Scientist: The target is the MIP18 family-like domain-containing protein: MVTKEEVIEVLKSCYDPEIPINIIDLGLVYGIEIKEDRVHIKMTLTAPGCPMGGLIAEDVKRKVEAIKGVKEAEVELVWEPPWTPDRISEDAMRKITE

The starting nanobody, numbered sequentially along its chain, is: QVQLVETGGGLVQPGGSLRLSCTASGFTSNLFLMNWVRQAPGKGLEWLSGIDGEGFLIYYADSVKGRFTISRDNAKNTLYLQMNSLQPDDTAVYFCAKKEVALQGGKIRIIRDIWGQGTQVTVSS

Predicted starting complex, target first:
């Protein structure tokens, strides 16, 4: 079945509308749950109440559902806890600060 | 007040293993990117490994890849470093660290580094 690692790789092709860094490297993904062929993704955005939220959620849903073995993906946008820049990945931080 | 405390260091023979712990407190959120860094006697700081808040992304320096394993237990606000196949060159003070980062005008800035006090690891035959 689909693995968490496969989902994470796909999510690296999804981007925040404000910052051109993928949602995994920005630390916007708060949870990935896999039950059989269903994937649930809990995530936020860098700007609370972003009007682009629906479009980003749809992009994430579509890309995750394209993974072999995934029949349905659900994306839950949350605003708690609030995202902070401290969640940015080491790989992204190294590239930005080098 | 943000605080990081490292434990688990000690004296070990070459080829041995140790597990270091780092407990974080004083944060409003415990889902930070966390790092392990070491400083050998008379040398500069060497970054070893990093893990993101959810544990989705894990990074290793080439010098420790395959021997060290980073992990975290977010329920306990604790970061771990499992160190196997230790050699004398691994003798150092080991620190956990967190960068404080700000988002300003759509740009990312590092404000400062937050460090623990360190824990001594000595590998000696």
């Amino acid at each position: 079945m689909v693995t968490k690692e496969e989902v994470i790789e796909v999510l690296k092709s999804c981007y925040d509308p404000e910052i051109p860094i993928n949602i995994i490297d920005l630390g916007l993904v708060y949870g990935i749950e896999i039950k059989e062929d269903r994937v649930h993704i809990k995530m936020t955005l860098t700007a609370p109440g972003c009007p682009m939220g629906g479009l980003i959620a749809e992009d994430v849903k579509r890309k995750v559902e394209a993974i072999k073995g995934v029949k349905e993906a659900e994306v839950e946008l949350v605003w708690e806890p609030p995202w902070t820049p401290d969640r940015i990945s080491e790989d992204a931080m190294r590239k930005i600060t080098e | 007040q943000v605080q990081l405390v490292e434990t688990g260091g000690g004296l070990v023979q070459p080829g041995g293993s140790l597990r270091l712990s780092c407990t974080a407190s004083g944060f409003t959120s415990n889902l930070f990117l966390m790092n392990w860094v070491r400083q050998a006697p008379g040398k500069g700081l060497e970054w070893l490994s990093g893990i993101d808040g959810e544990g989705f992304l894990i990074y290793y320096a080439d010098s420790v890849k395959g021997r060290f394993t980073i992990s975290r237990d977010n329920a306990k606000n604790t970061l771990y470093l499992q160190m196997n196949s230790l050699q004398p060159d691994d003798t150092a003070v080991y620190f956990c660290a967190k960068k404080e980062v700000a988002l300003q005008g759509g740009k990312i800035r590092i404000i400062r580094d937050i460090w623990g006090q360190g824990t001594q690891v000595t590998v000696s035959s």

All structures and binding effects here are inferred by computation, not observed.

In the first trial, is the nanobody's L33F/F56M/Y59P variant predicted to lose affinity?

Colleague: Yes, predicted affinity is lost, so the starting design remains the template. The edits enlarge a CDR1 side chain and remove two aromatic rings from CDR2. Neither design has a reliable placement on the target, so contacts cannot explain the loss.

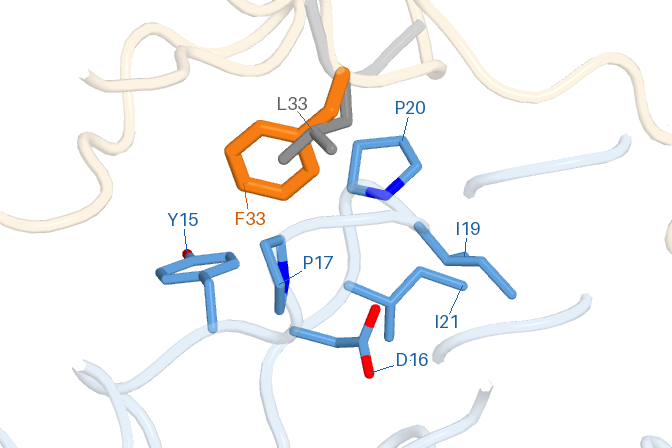
L33F near target Y15, P17 and I19, with the old binder laid onto the new pose, the old side chain gray, the new one orange and target residues blue. Throughout, dashed lines are the polar contacts of just the one model drawn; only those that persist from model to model count as bonds in the text.

Scientist: Does N35D/E100M/A102L hurt modelled binding?

Colleague: Yes, it hurts binding in the model. CDR1 gains an acid, while CDR3 loses one and becomes more hydrophobic. The binder's position is still uncertain, leaving the cause open.

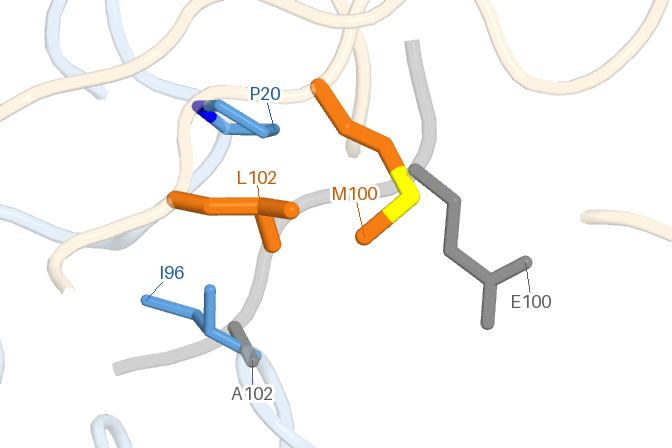
A102L and E100M near target P20 and I96, with the old binder laid onto the new pose.

Scientist: True or false: L33N/A102S/K107R strengthens predicted binding.

Colleague: True, predicted binding improves, and this becomes the template. A defined pose emerges, with N33 in CDR1 making a backbone-to-backbone hydrogen bond with target D86 and another bond to the backbone of target I88. In CDR3, S102 grazes target P85 and R107 has no lasting partner. N33 may help position the binder, though its effect is not isolated.

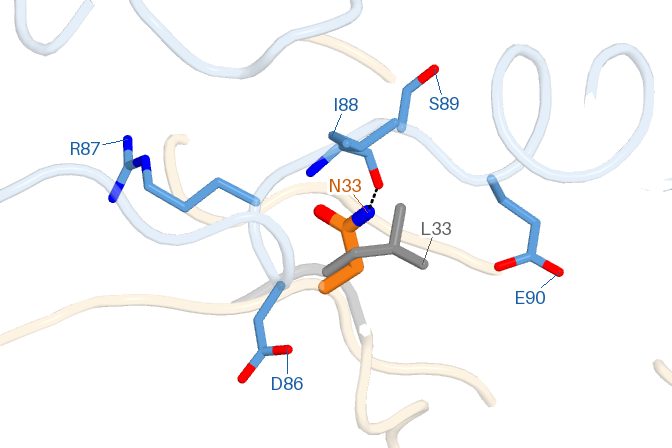
L33N beside target residues D86 through E90.

Scientist: Is the S29F/L31E/L103I variant expected to lose affinity?

Colleague: Yes, expected affinity falls sharply, and the pose becomes uncertain. In the template, S29 has no stable contact, L31 brushes target R87, and L103 in CDR3 rests against target I19, W83 and P85. Isoleucine branches closer to the backbone and may fit that hydrophobic patch poorly, but the CDR1 edits could also be responsible.

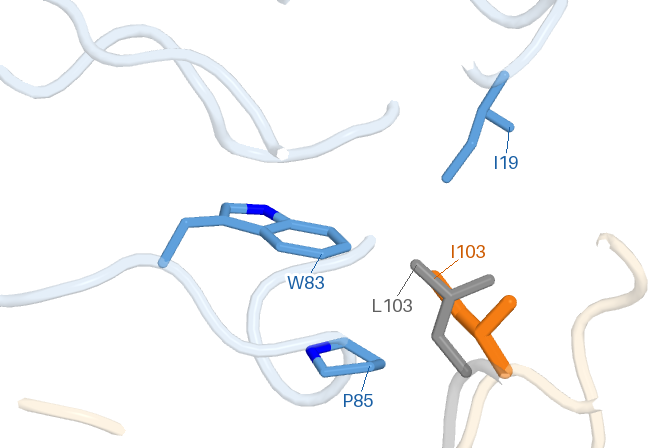
L103I with target I19, W83 and P85.

Scientist: Does L57G/Y59R/V101I hurt computed binding?

Colleague: Yes, computed binding suffers, and no clear pose remains. The template's L57 lies against target I24 and D25, and its Y59 against target D91. Binder V101 contacts target P85, D86 and M93. Glycine removes a packing side chain and may loosen CDR2, which is one possible cause.

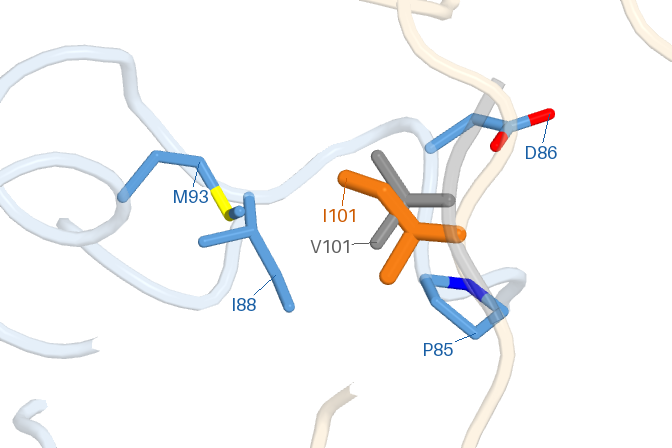
V101I with target P85, D86, I88 and M93.

Scientist: True or false: N33W/F56I/Y59T strengthens modelled binding.

Colleague: True, modelled binding improves greatly, and all three edits join the template. W33 keeps the backbone bond with target D86 and spreads its large ring over target I88, S89 and E90. I56 still meets target I8 and V29, but trades I32 for Y30 and G31 on the target's strand. T59 only skims target D91, where tyrosine packed.

Elsewhere, binder L31 settles against target R87, and binder N35 hydrogen-bonds to target E90. Broader coverage of this stretch plausibly helps, though no single edit can take the credit.

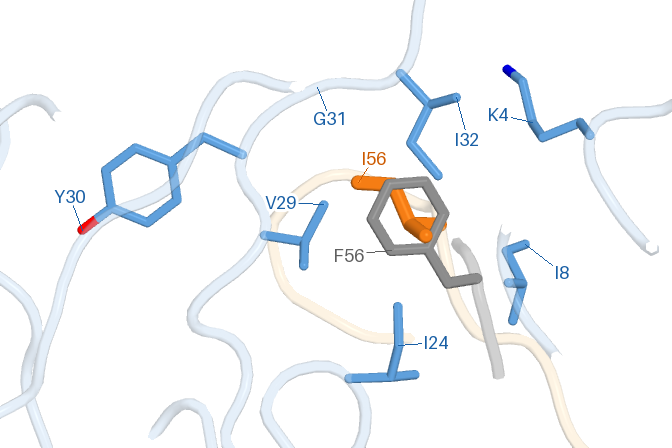
F56I with target I8, V29, Y30, G31 and I32.

Scientist: Does the W33N/N35R/K98R variant lose predicted affinity?

Colleague: Yes, much of the predicted affinity is lost. R35 forms a salt bridge with target E90, and R98 keeps the one with target D86. However, N33 exchanges the ring's packing for polar and other contacts around target R87, and binder K99 loses its bridge to target E90. The new bridge may merely displace an existing one.

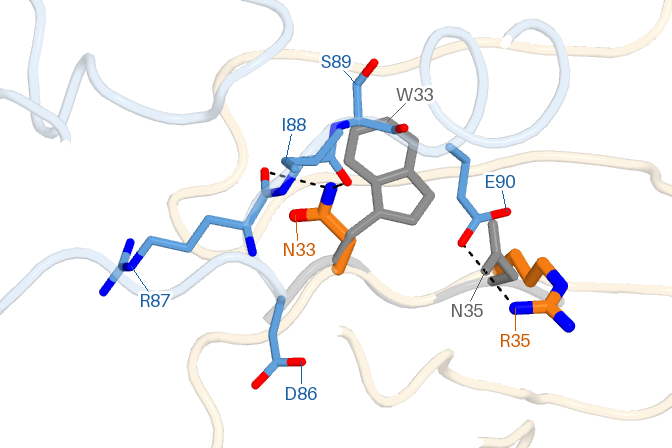
W33N and N35R beside target residues D86 through E90.

Scientist: Is F32T/I56A/L57N expected to hurt binding?

Colleague: Yes, it is expected to hurt badly. T32 still meets target D86, and N57 stays on target I24 while adding a hydrogen bond to target D25. A56, though, scarcely reaches target K4, I8 and V29. Alanine is probably too short for the patch that isoleucine covers, and an added polar bond may not compensate.

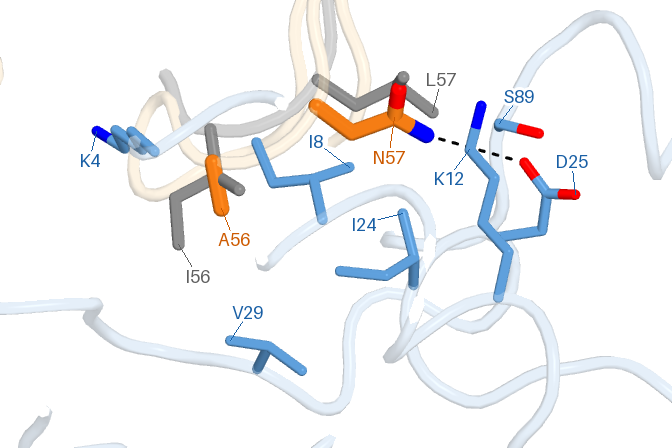
I56A and L57N with target I8, I24, D25 and V29.

Scientist: True or false: L57Y/K99Y/V101W strengthens computed binding.

Colleague: False; computed binding gets far weaker, with no dependable pose. Tyrosine cannot replace the charge that binder K99 offers target E90. The larger rings at binder 57 and 101 may also crowd the spots where leucine meets target I24 and valine meets target P85 and M93.

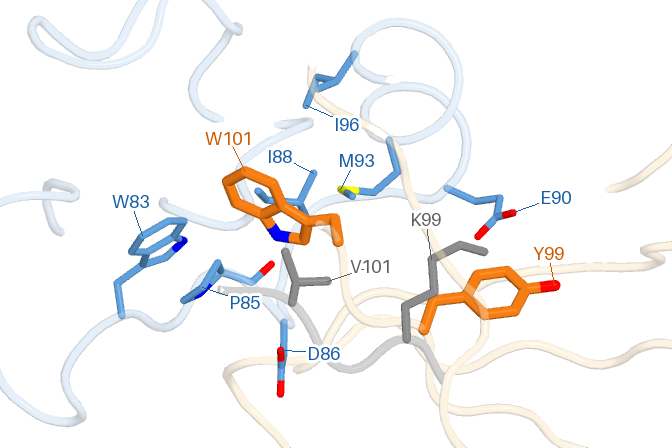
V101W and K99Y near target P85, E90 and M93, with the variant laid onto the earlier design's pose.

Scientist: Does the F32M/E100K/I108Y variant lose modelled affinity?

Colleague: Yes, modelled affinity drops steeply. M32 stays against target D86, and K100 gains a salt bridge to it. But where I108 sits among target I19, I88, M93 and I96, Y108 keeps only I19 and moves toward target W83 and P85. Binder L103 loses its contacts with target I19 and W83, suggesting that the tyrosine both vacates its own site and displaces a neighbour.

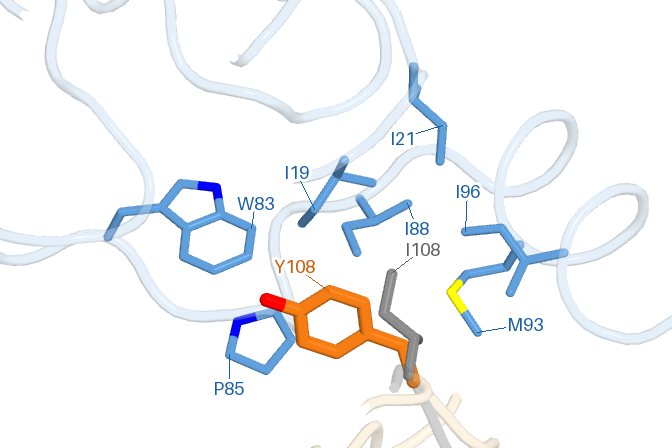
I108Y with target I19, W83, P85, I88, M93 and I96.

Scientist: Does I56F/K99R/R107K hurt predicted binding?

Colleague: Yes, predicted binding is much weaker. F56 keeps the isoleucine's partners and adds target K4 and I32, R99 retains the bridge to target E90, and binder 107 still has no steady partner. The contacts do not explain this loss, but they show that touching more residues need not improve a design.

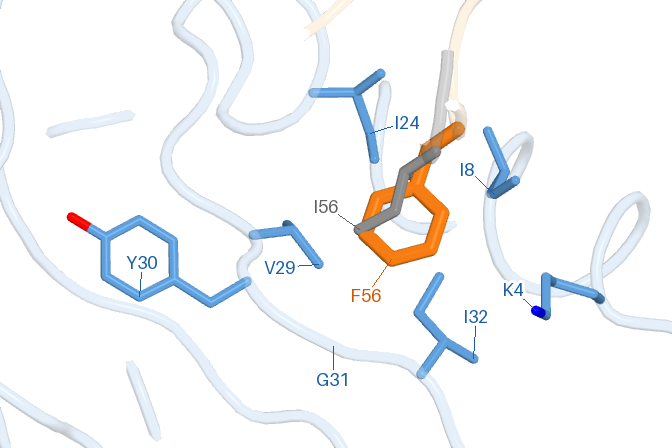
I56F with target K4, I8 and V29 through I32.

Scientist: True or false: K99S/V101I/S102H is expected to strengthen binding.

Colleague: False; expected binding weakens greatly, and the binder cannot be placed reliably. Serine gives up binder K99's salt bridge with target E90. The other two edits add bulk where CDR3 approaches target P85, so lost charge and crowding are both plausible causes.

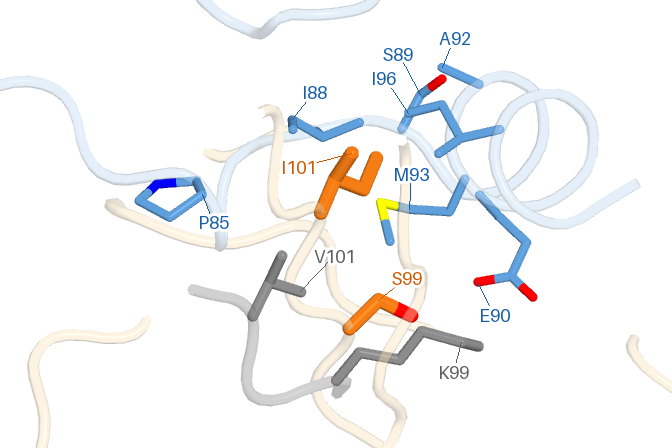
V101I and K99S near target P85, E90 and M93, with the variant laid onto the earlier design's pose.

Scientist: Does the L31N/F32N/V101N variant lose computed affinity?

Colleague: No, computed affinity is about the same, and the template stays as it is. N31 replaces packing against target R87 with a backbone hydrogen bond, and N32 still lies against target D86. N101 keeps valine's contacts with target P85 and M93 and its backbone bond to target D86, and adds a bond to the backbone of P85. These positions seem to accept a compact polar residue, perhaps because hydrogen bonds offset the lost hydrophobic contact.

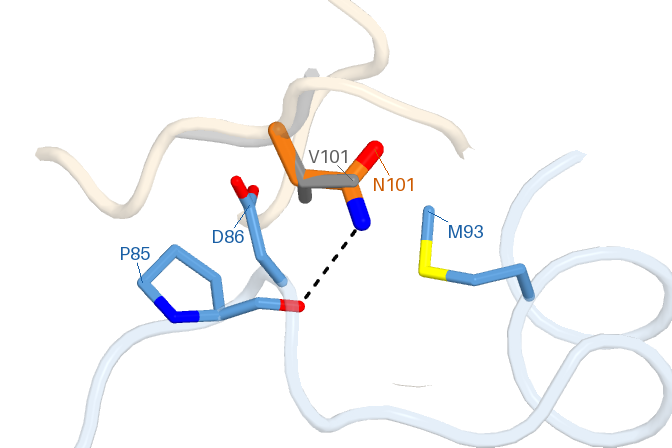
V101N with target P85, D86 and M93.

Scientist: Does E54Y/K98N/I110L hurt modelled binding?

Colleague: Yes, modelled binding suffers severely, and the pose is no longer clear. The edits remove the charges behind two salt bridges, binder E54 to target R87 and binder K98 to target D86. They also reshape I110, which lies against M93 and T97 on a target helix. Losing both bridges is a likely contributor.

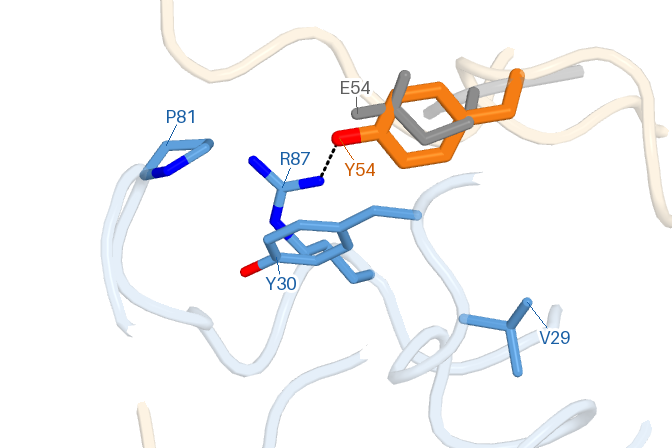
E54Y with target V29, Y30, P81 and R87.

Scientist: True or false: L31D/N35Y/E54V strengthens predicted binding.

Colleague: False; predicted binding gets much weaker. V54 still touches target Y30 but cannot bridge to target R87, which now pairs with binder D31. Y35 presses against target E90 in place of a hydrogen bond, and E90 gains a bond from binder W47 while losing its bridge to binder K99. The rearranged polar network appears to be a poor substitute.

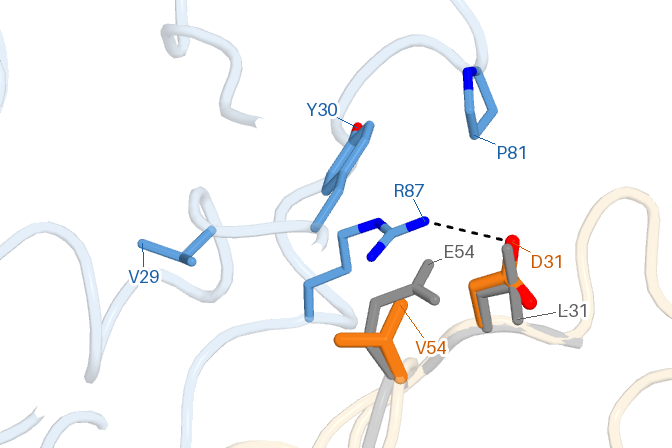
E54V and L31D with target V29, Y30, P81 and R87.

Scientist: Is the W33N/K99R/I108P variant expected to lose affinity?

Colleague: Yes, a large loss is expected. N33 bonds to the backbone of target R87 and I88, but the ring's packing and the backbone bond to target D86 are gone. Target E90 keeps a bridge to binder R99 but loses its bond to binder N35, and P108 falls short of target I19. Both CDR1 and CDR3 seem to lose some grip.

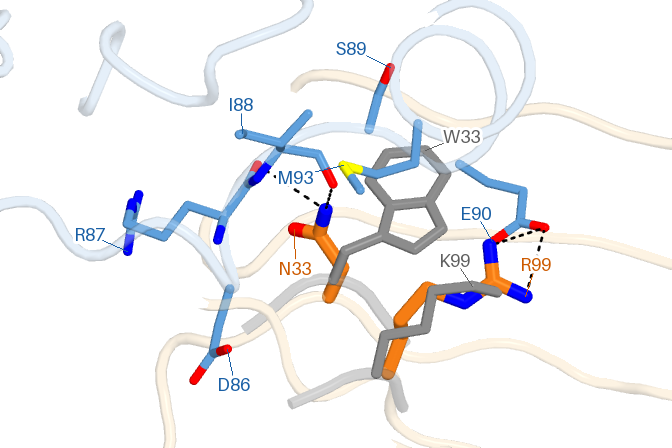
W33N and K99R with target D86 through E90 and M93.

Scientist: Does L31Q/W33K/K99Y hurt computed binding?

Colleague: Yes, computed binding is far weaker, with no trustworthy pose. The edits replace the leucine against target R87, the ring across target I88 to E90, and the lysine paired with E90. Offering a lysine from binder 33 instead apparently does not make up for these changes.

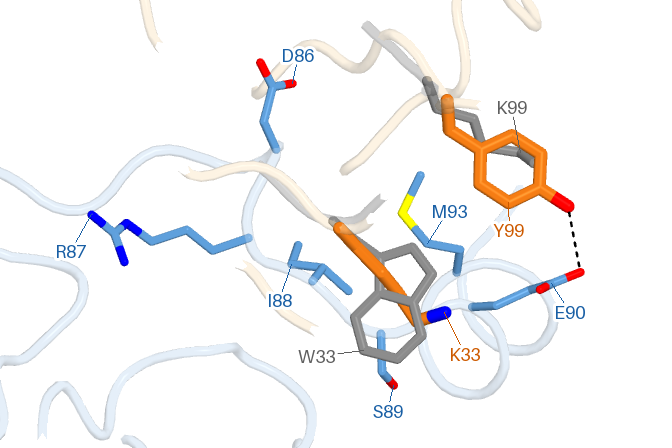
W33K and K99Y with target D86 through E90 and M93.

Scientist: True or false: I56P/S102F/I108V strengthens modelled binding.

Colleague: False; modelled binding falls a long way. P56 trades target Y30 and G31 for I32, V108 no longer reaches target I19, and F102 only grazes target P85 despite its size. Binder D52 gains a bridge to target R87, but binder E54 stops packing against target Y30 and binder N35 loses its bond to target E90. Proline may distort CDR2, while valine may be too short for its site.

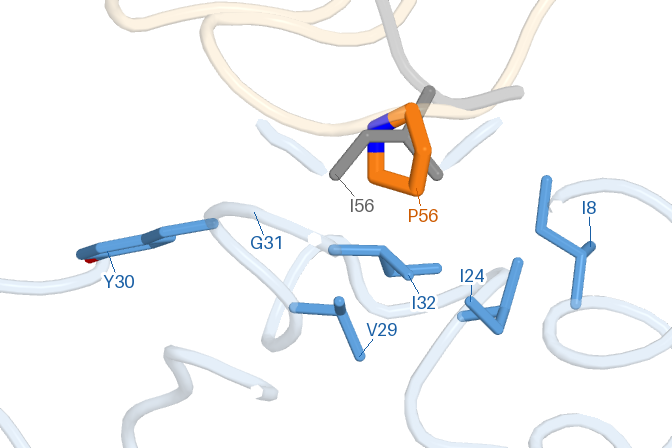
I56P with target I8, I24 and V29 through I32.

Scientist: Does the F32H/W33N/L103V variant lose predicted affinity?

Colleague: Yes, predicted affinity falls heavily, and the placement becomes uncertain. Histidine changes the ring beside target D86, asparagine removes the one over target I88 to E90, and valine shortens the side chain facing target I19, W83 and P85. Reduced packing in two loops is a reasonable guess at the cause.

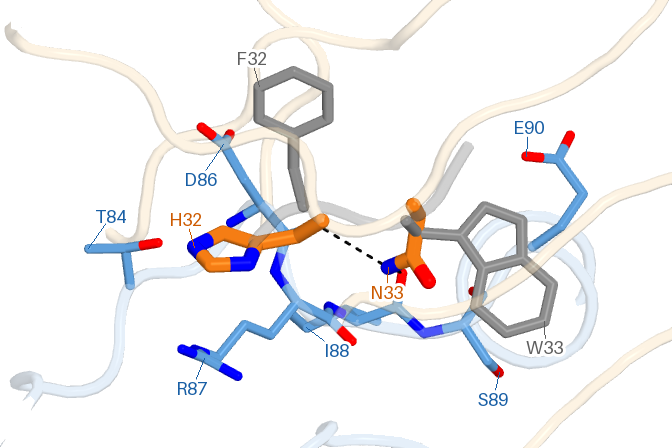
W33N and F32H with target T84 and D86 through E90.

Scientist: Which design comes out best overall?

Colleague: The template from the sixth trial, which carries L33W/F56I/Y59T/A102S/K107R relative to the start and is predicted to bind far better, in a well-defined pose. Its sequence is: QVQLVETGGGLVQPGGSLRLSCTASGFTSNLFWMNWVRQAPGKGLEWLSGIDGEGILITYADSVKGRFTISRDNAKNTLYLQMNSLQPDDTAVYFCAKKEVSLQGGRIRIIRDIWGQGTQVTVSS

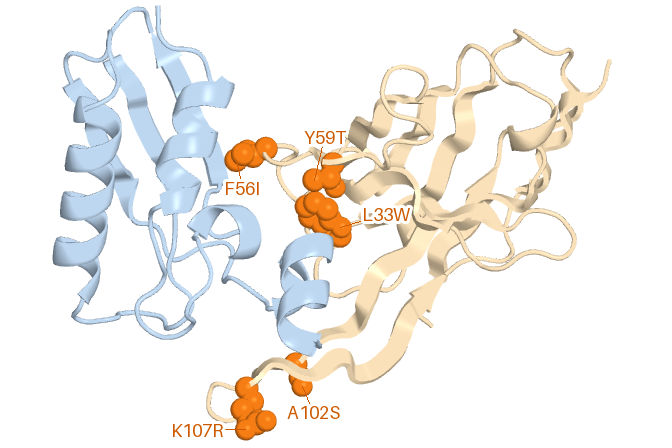
The whole final complex, with the target pale blue, the binder pale orange and side chains that differ from the start as orange spheres.

Scientist: What does this target want from a binder?

Colleague: The predictions favor well-fitted hydrophobic side chains around a specific set of charge pairs, although the grouped edits leave each residue's role an inference. They favor tryptophan at binder 33 across target I88 to E90, isoleucine at 56 against target I8 and V29 to G31, and leucine at 57 on target I24. In CDR3, the aliphatic L103, I108 and I110 cover the target's surface from I19 and W83 to M93, I96 and T97.

The favored polar arrangement puts an acid at binder 54 opposite target R87, lysines at 98 and 99 opposite target D86 and E90, and a hydrogen bond from binder N35 to E90. Binder positions 31, 32 and 101 tolerate asparagine together.

The predictions disfavor designs that give up W33, remove or reroute those salt bridges, enlarge binder 101, or move to larger or smaller side chains at 56 and 108.